Side-chain changes in a minibinder designed against acylphosphatase

An arginine just beyond a glycine-rich loop marks the site on acylphosphatase, from Pseudomonadota, that this 84-residue minibinder faces. The site continues along the adjoining helix, past a histidine and a nonpolar patch, to a second arginine. All structures and effects on binding described here are computed by a predictive model, and none is measured.

Target sequence: MNTSPAVRRLLVSGLVQGVGYRHATTVVAARLAVHGWVRNLADGRVEVAVWGEAEAVARLIAWTRQGPPAGRVDGVLVEEGPAAWSGAATGFVQRPTAAGPEAL

Starting binder sequence: LNLNFDFEKYPGASAEELIHAINAQADAEDYTEEEREQARREGINLDGYSADFERLIMSALREQGFSAEEVEEAFDRIAARALQ

In silico complex, binder last:
Amino acid sequence: MNTSPAVRRLLVSGLVQGVGYRHATTVVAARLAVHGWVRNLADGRVEVAVWGEAEAVARLIAWTRQGPPAGRVDGVLVEEGPAAWSGAATGFVQRPTAAGPEAL
Amino acid sequence: LNLNFDFEKYPGASAEELIHAINAQADAEDYTEEEREQARREGINLDGYSADFERLIMSALREQGFSAEEVEEAFDRIAARALQ
Repeated sequence: MNTSPAVRRLLVSGLVQGVGYRHATTVVAARLAVHGWVRNLADGRVEVAVWGEAEAVARLIAWTRQGPPAGRVDGVLVEEGPAAWSGAATGFVQRPTAAGPEAL
Repeated sequence: LNLNFDFEKYPGASAEELIHAINAQADAEDYTEEEREQARREGINLDGYSADFERLIMSALREQGFSAEEVEEAFDRIAARALQ
């Protein structure tokens, strides 16, 4: 049985800003009990950091490929996130818009 | 602070449809730092996910006639789409 948390960074492209993406991601993340954060990037993408139980993280990733009804997801790049994320904080929050993605 | 949401534009909408519309409006709005500070003084967190924002949605939908159960089911249905 997998006891280590999954830690992922997602970069979401498409019509994904101004359509409720971050708010809906937050609703879903809370219900799945995963941790992390979501924010807009200056280039129009949405960045998600997510960690938690592997199946729950996989479910969040699947949701991010669909997105809310007002948007259109063109792609989701999924990368391993740094293990240190999973030890730092609990909860799932929105962060301010950033100029670029978190350095991994 | 209130949602500043016009429910009359969404006649007959389900709670789930209203939650999505409220989220889209909030996501499209350009909150200034002053507006964020005012929300914090009122105990409302606009800077990230919070039970406070869900509480505002619940209160607003209850005022429109939805039961607490209907609103919670709508949030759960939004999350359940992650299973599809």

In the starting complex, Asp27 in binder helix 1 hydrogen-bonds to the target backbone from Gly18 to Tyr21 and forms a salt bridge with target Arg22. Binder helices 3 and 4 lie against the target helix, where binder Glu54, Glu72 and Asp76 pair with target Arg31. Each variant is made from, and compared with, the baseline, meaning the best design so far. Changes are carried forward only when they improve predicted binding.

Variant 1. With the change of Glu54 to Asp in place in binder helix 3, predicted binding is far weaker than for the baseline. Glu54 forms a salt bridge with target Arg31, whereas the variant cannot be placed reliably on the target. Aspartate keeps the charge but is one methylene shorter, which suggests that reach matters here and that charge alone is insufficient.

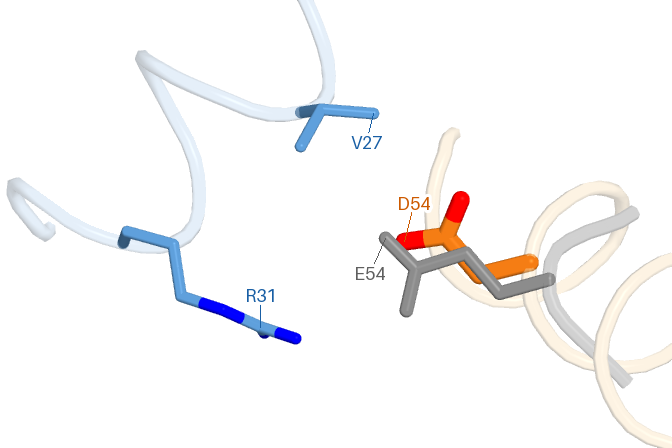
Binder Glu54 to Asp beside target Val27 and Arg31, with the old side chain in gray, the new one in orange and target residues in blue. Only one of the repeated predictions is pictured each time, with dashes for its possible hydrogen bonds; a bond that most other predictions lack is treated as absent in the text.

Variant 2. Given binder Glu54 to Trp, the model would expect greatly diminished binding. Again no dependable arrangement of the complex emerges. The bulky, neutral indole cannot form a salt bridge with target Arg31, and the two changes at this position together imply a need for both the length and the charge of glutamate.

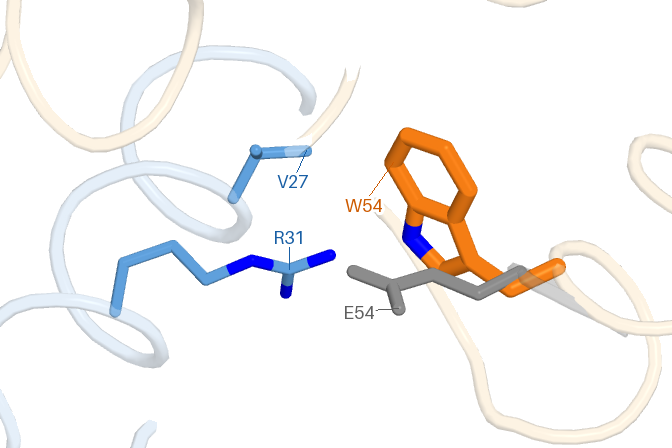
Binder Glu54 to Trp, laid onto the earlier design's pose, with target Val27 and Arg31.

Variant 3. When Tyr49 to Phe in binder helix 3 and Glu72 to Tyr in helix 4 are introduced, predicted binding is weakened. In the baseline, Tyr49 rests on target Thr26 and Glu72 pairs with target Arg31; the variant's position is too uncertain to assign contacts. One change removes a hydroxyl and the other trades an acid for a large ring, and their effects cannot be separated.

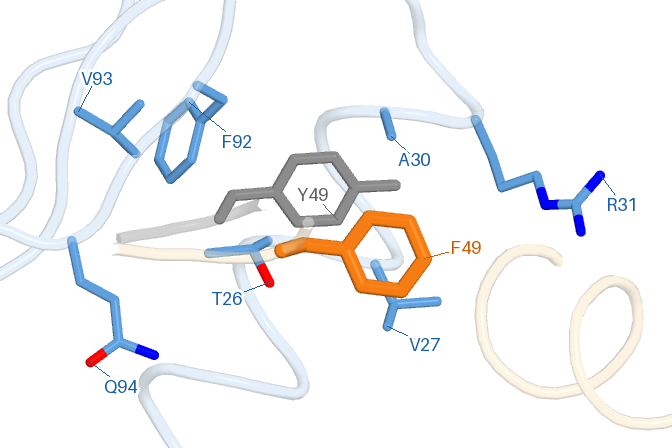
Binder Tyr49 to Phe, with target residues including Thr26, Val27, Phe92 and Val93.

Variant 4. With Asn23 to Phe in place in binder helix 1, predicted binding is stronger than for the baseline. The asparagine packs only against target His23, while the phenyl ring also reaches target Ala24 and Val27. Covering this nonpolar patch probably accounts for the gain, even though binder Asp27 stops packing against target His23. This variant becomes the baseline.

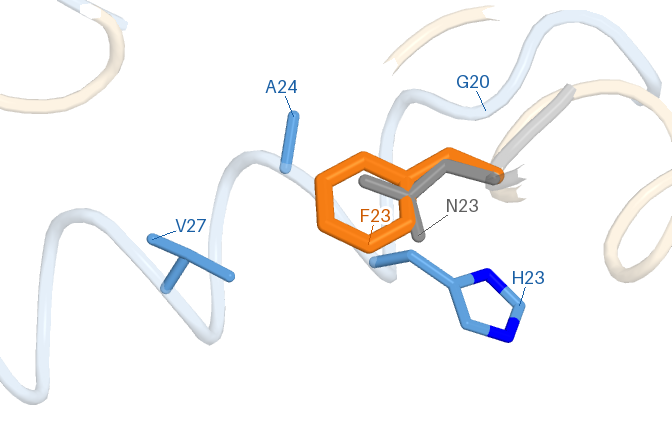
Binder Asn23 to Phe, with target Gly20, His23, Ala24 and Val27.

Variant 5. Given Phe75 to Asn in binder helix 4, the model would expect diminished binding. Phe75 lies against target Val27 and Arg31, which the smaller, polar asparagine only grazes. Binder Tyr49 gains contact with target His23, but the Glu54 salt bridge is lost, along with some packing by binder Ala26 and Ala79. The ring may both cover nonpolar surface and steady the surrounding interface.

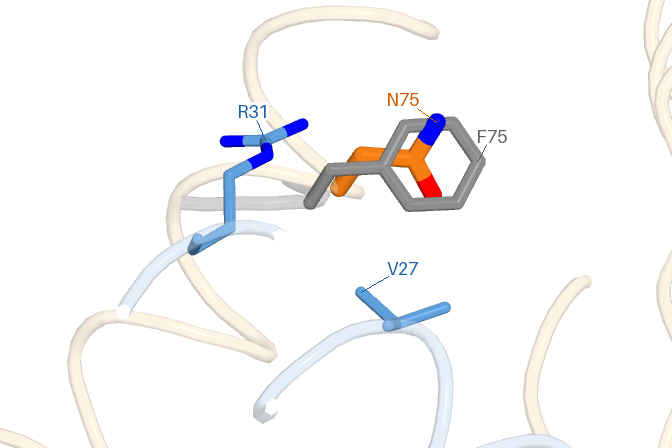
Binder Phe75 to Asn, with target Val27 and Arg31.

Variant 6. When Ala79 to Thr is introduced into binder helix 4, predicted binding is essentially unchanged. Alanine sits against target Val28 and Arg31, whereas the branched threonine meets target Leu32. Among other shifts, binder Ser50 replaces Tyr49 against target Thr26. The interface appears to exchange one set of contacts for a comparable one, and Ala79 stays.

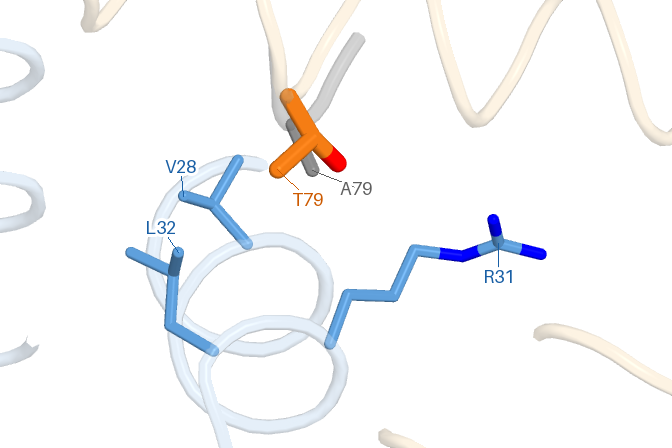
Binder Ala79 to Thr, with target Val28, Arg31 and Leu32.

Variant 7. With Ala26 to Val in place in binder helix 1, modelled binding is about the same as for the baseline. Either side chain rests on target His23. The added methyl groups find no new partner, which may be why they bring no benefit.

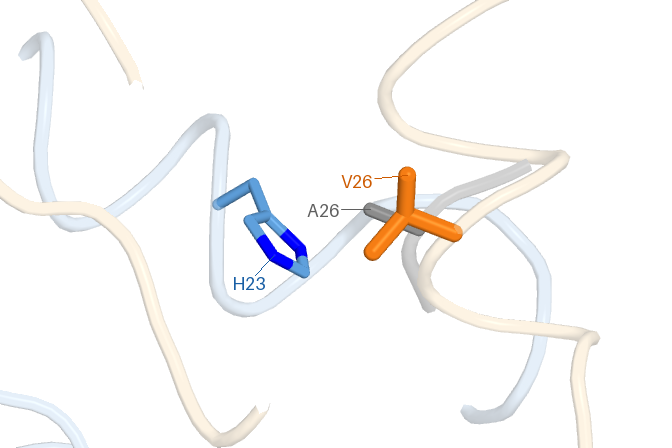
Binder Ala26 to Val, with target His23.

Variant 8. Given Ala24 to Val and Ala26 to Leu in binder helix 1, the model would expect improved binding. The positions keep their respective partners, target Val19 and His23. Nearby, binder Phe23 gains contact with target Gly20, and binder Asp27 gains a hydrogen bond to target His23. Larger aliphatic groups plausibly fit this region more snugly, although neither change can be credited alone. Both enter the baseline.

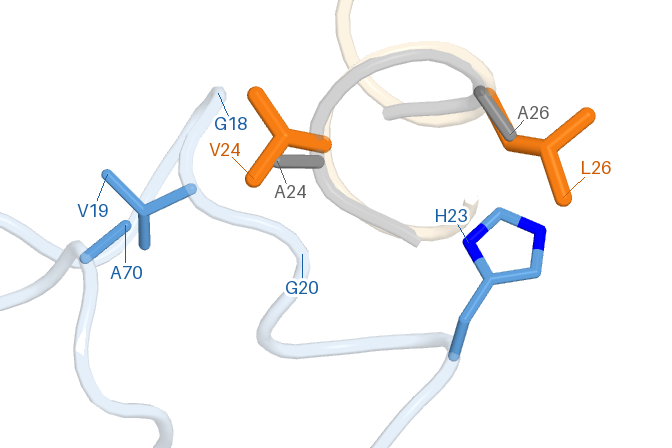
Binder Ala24 to Val and Ala26 to Leu, with target Gly18, Val19, Gly20, His23 and Ala70.

Variant 9. When Tyr31 to Phe is introduced into the binder loop after helix 1, predicted binding is essentially unchanged. Neither residue makes lasting contact with the target, so the hydroxyl seems to have no role at the interface.

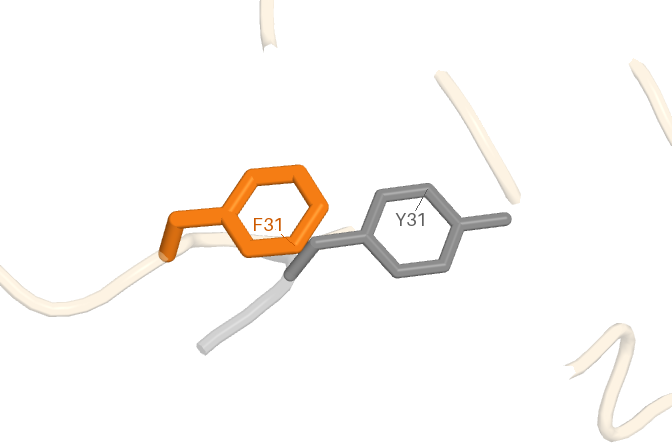
Binder Tyr31 to Phe, with no target residue near enough to be drawn.

Variant 10. With Tyr49 to Trp in place in binder helix 3, computed binding is about the same as for the baseline. In this baseline, Tyr49 only brushes target Phe92 and Val93. Tryptophan skims target His23, Thr26, Val27 and Gln94 instead, apparently without settling closely enough to profit from its larger ring.

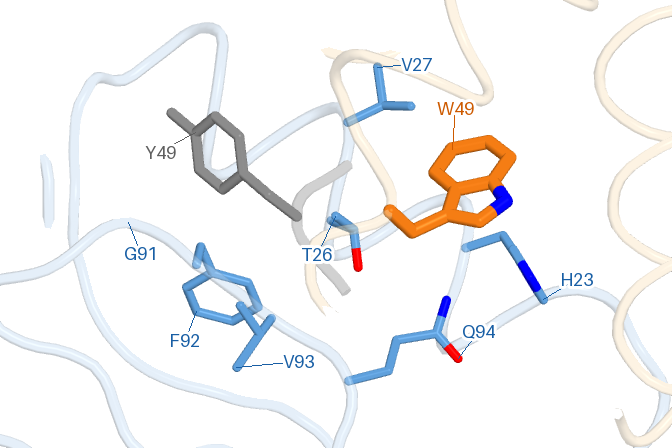
Binder Tyr49 to Trp, with target His23, Thr26, Val27 and Gly91 through Gln94.

Variant 11. Given Phe53 to Tyr in binder helix 3 and Glu72 to Asp in helix 4, the model would expect much the same binding. Tyrosine preserves the aromatic contact with target His23, while the shorter acid gives up its salt bridge and only approaches target Arg31. Unless the changes offset each other, this salt bridge appears more dispensable than that of binder Glu54.

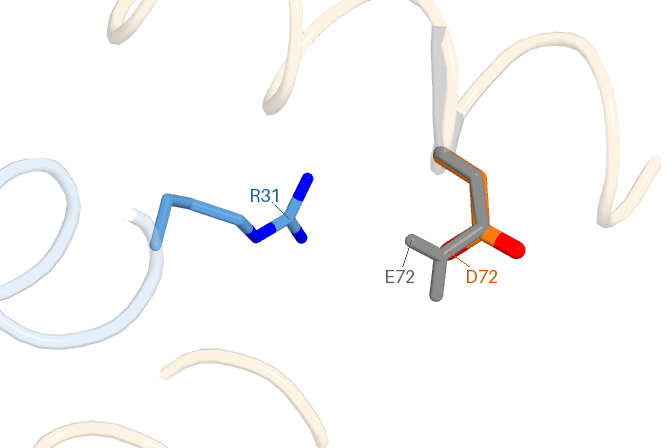
Binder Glu72 to Asp, with target Arg31.

Variant 12. When binder Phe23 to Asn is introduced, restoring the starting residue, predicted binding is weakened. Contact with target His23 persists, but target Gly20, Ala24 and Val27 are no longer reached, and binder Asp27 loses its hydrogen bond to target His23. As in variant 4, broad nonpolar coverage seems to be what this position contributes.

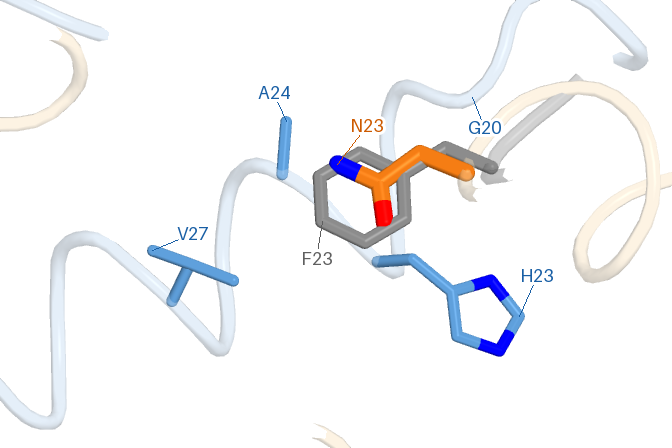
Binder Phe23 to Asn, with target Gly20, His23, Ala24 and Val27.

Variant 13. With Ala82 to Leu in place in the binder's C-terminal loop, predicted binding is about the same as for the baseline. Both residues lie against target Trp63 and Gln66, and binder Phe75 loses contact with target Arg31. This edge of the interface seems to accommodate extra bulk without rewarding it.

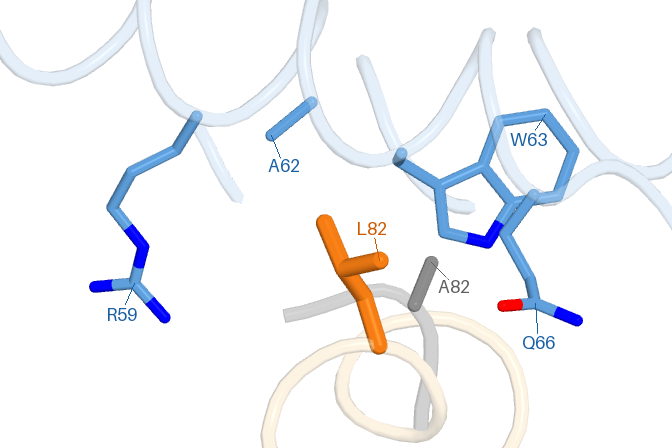
Binder Ala82 to Leu, with target Arg59, Ala62, Trp63 and Gln66.

Variant 14. Given Phe23 to Trp in binder helix 1 and Ser50 to Leu in helix 3, expected binding is essentially unaltered. Tryptophan still covers target His23, Ala24 and Val27 but leaves Gly20. Leucine packs against target Thr26 and Val27, where serine had no stable partner. Elsewhere, binder Asp27 trades its hydrogen bond to target His23 for packing, binder Leu83 meets target Leu32, and binder Phe75 leaves target Arg31. Gains and losses may cancel.

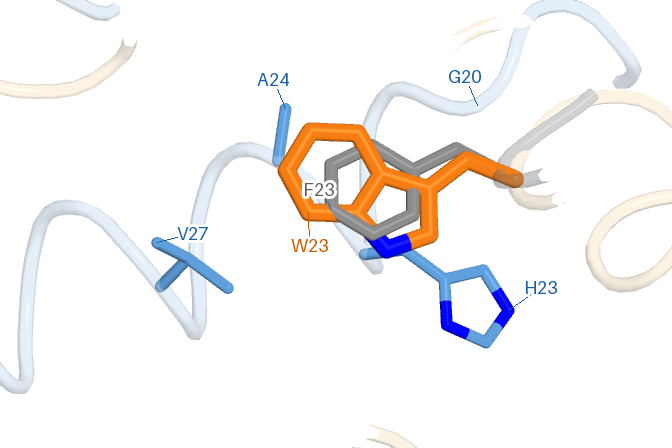
Binder Phe23 to Trp, with target Gly20, His23, Ala24 and Val27.

Variant 15. When Val24 to Ser in binder helix 1 and Asp76 to Thr in helix 4 are introduced, predicted binding is weakened. Serine replaces packing against target Val19 with a hydrogen bond to its backbone, and neutral threonine only grazes target Arg31, with which aspartate formed a salt bridge. Binder Asp27 also loses its hydrogen bond to target His23. The lost packing, the lost charge or both could be responsible.

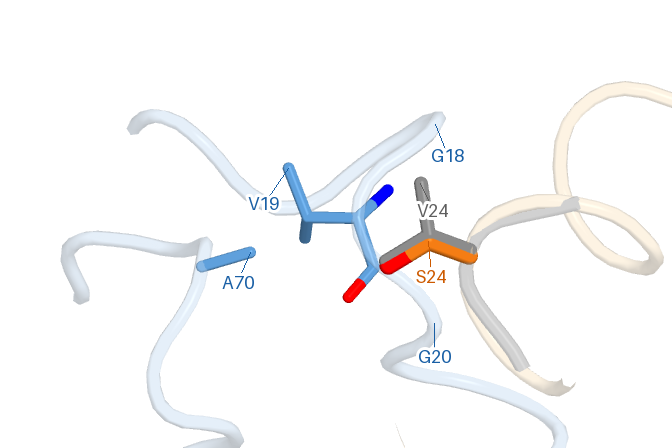
Binder Val24 to Ser, with target Gly18, Val19, Gly20 and Ala70.

Variant 16. With Asp27 to Lys in binder helix 1 and Phe53 to Gly in helix 3, predicted binding is far weaker than for the baseline. No reliable bound structure results. Lysine puts a positive charge where a carboxylate engaged the target's loop backbone and Arg22. Glycine removes the ring lying on target His23 and may loosen its own helix. Either could be damaging, and their shares are unknown.

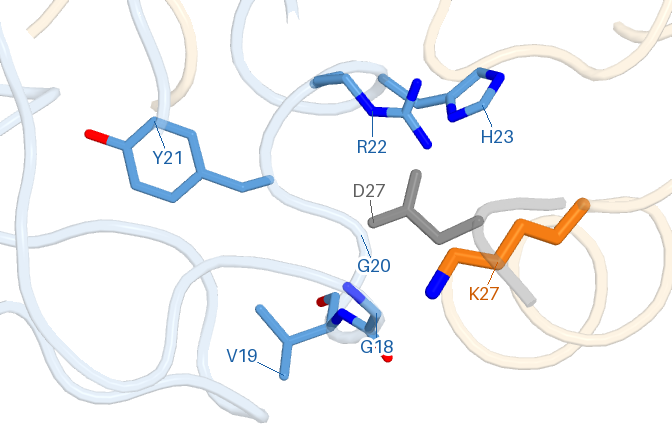
Binder Asp27 to Lys, laid onto the earlier design's pose, with target Gly18 through His23.

Variant 17. Given Gly48 to Asn in binder helix 3, the model would expect essentially unaltered binding. Glycine scarcely reaches target Val93 and Gln94, whereas asparagine rests against Val93. This peripheral contact between a polar side chain and a nonpolar one apparently adds little.

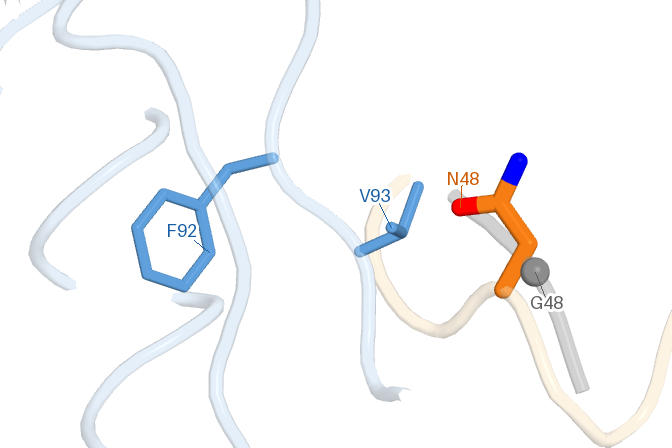
Binder Gly48 to Asn, with target Phe92 and Val93.

Variant 18. When Ser50 to Ile is introduced into binder helix 3, predicted binding is greatly improved. Serine has no persistent partner and isoleucine only brushes target Gln94, so direct contact does not explain the gain. Elsewhere, binder Asp30 gains a salt bridge with target Arg22 and a hydrogen bond to target Thr97, and binder Glu33 meets target Pro96. Binder Asp27 loses its hydrogen bonds to target Tyr21 and His23, and binder Phe75 leaves target Arg31. Isoleucine may act indirectly, by adjusting how the binder sits. The change is kept.

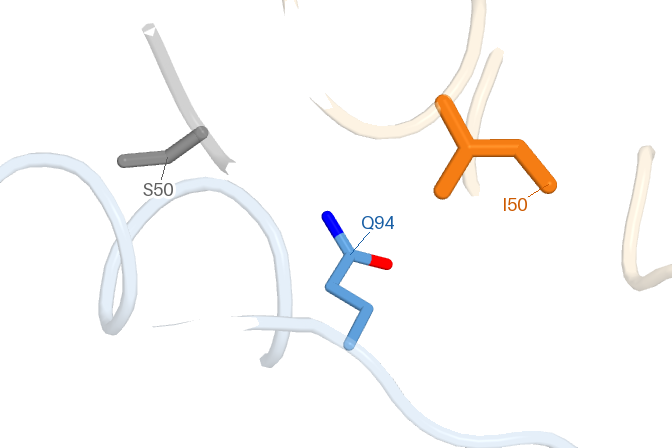
Binder Ser50 to Ile, with the old binder laid onto the new pose, beside target Gln94.

The best design overall is variant 18, which carries Asn23 to Phe, Ala24 to Val, Ala26 to Leu and Ser50 to Ile. It is predicted to bind far better than the starting design, and its interface is modelled with confidence.

Final binder sequence: LNLNFDFEKYPGASAEELIHAIFVQLDAEDYTEEEREQARREGINLDGYIADFERLIMSALREQGFSAEEVEEAFDRIAARALQ

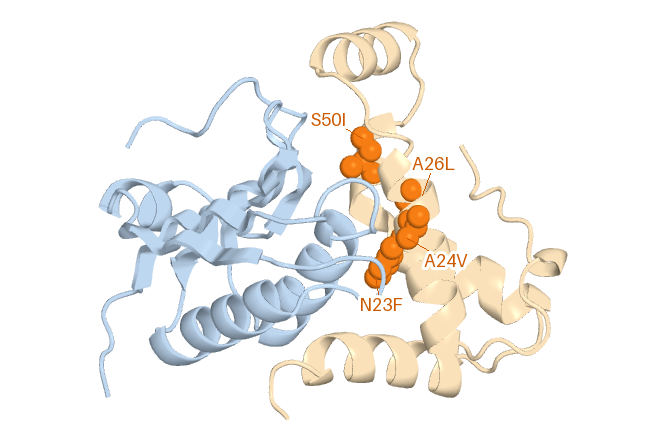
The whole final complex, with the target in pale blue, the binder in pale orange and side chains that differ from the start as orange spheres.

The predictions favor a binder that offers acids to both target arginines and nonpolar side chains to the surface between them. At one end, binder Asp27 hydrogen-bonds to the backbone of target Gly18, Val19 and Gly20 and joins binder Asp30 in pairing with target Arg22. At the other, binder Glu54, Glu72 and Asp76 surround target Arg31. The evidence is clearest for a full-length glutamate at position 54, since Asp27, Glu72 and Asp76 are changed only alongside other residues.

Between the arginines, the predictions favor aromatic rings at binder positions 23 and 75, which together with binder Phe53 cover target His23 and Val27. They also favor binder Val24 and Leu26, as a pair, against target Val19 and His23. Isoleucine is strongly favored at binder position 50, in an arrangement where binder Asp30, Glu33 and Arg36 engage the target segment from Gln94 to Thr97. Leucine there, tried only with Trp23, gives no such gain, so hydrophobicity alone may not suffice.

The changes to avoid, according to the predictions, are shortening binder Glu54 or replacing it with a bulky neutral residue, and putting a small polar side chain in place of Phe23 or Phe75. Paired changes that remove the acid at binder position 27, 72 or 76 are also disfavored. The larger side chains tried at binder positions 48, 49, 79 and 82 are tolerated but bring no predicted benefit.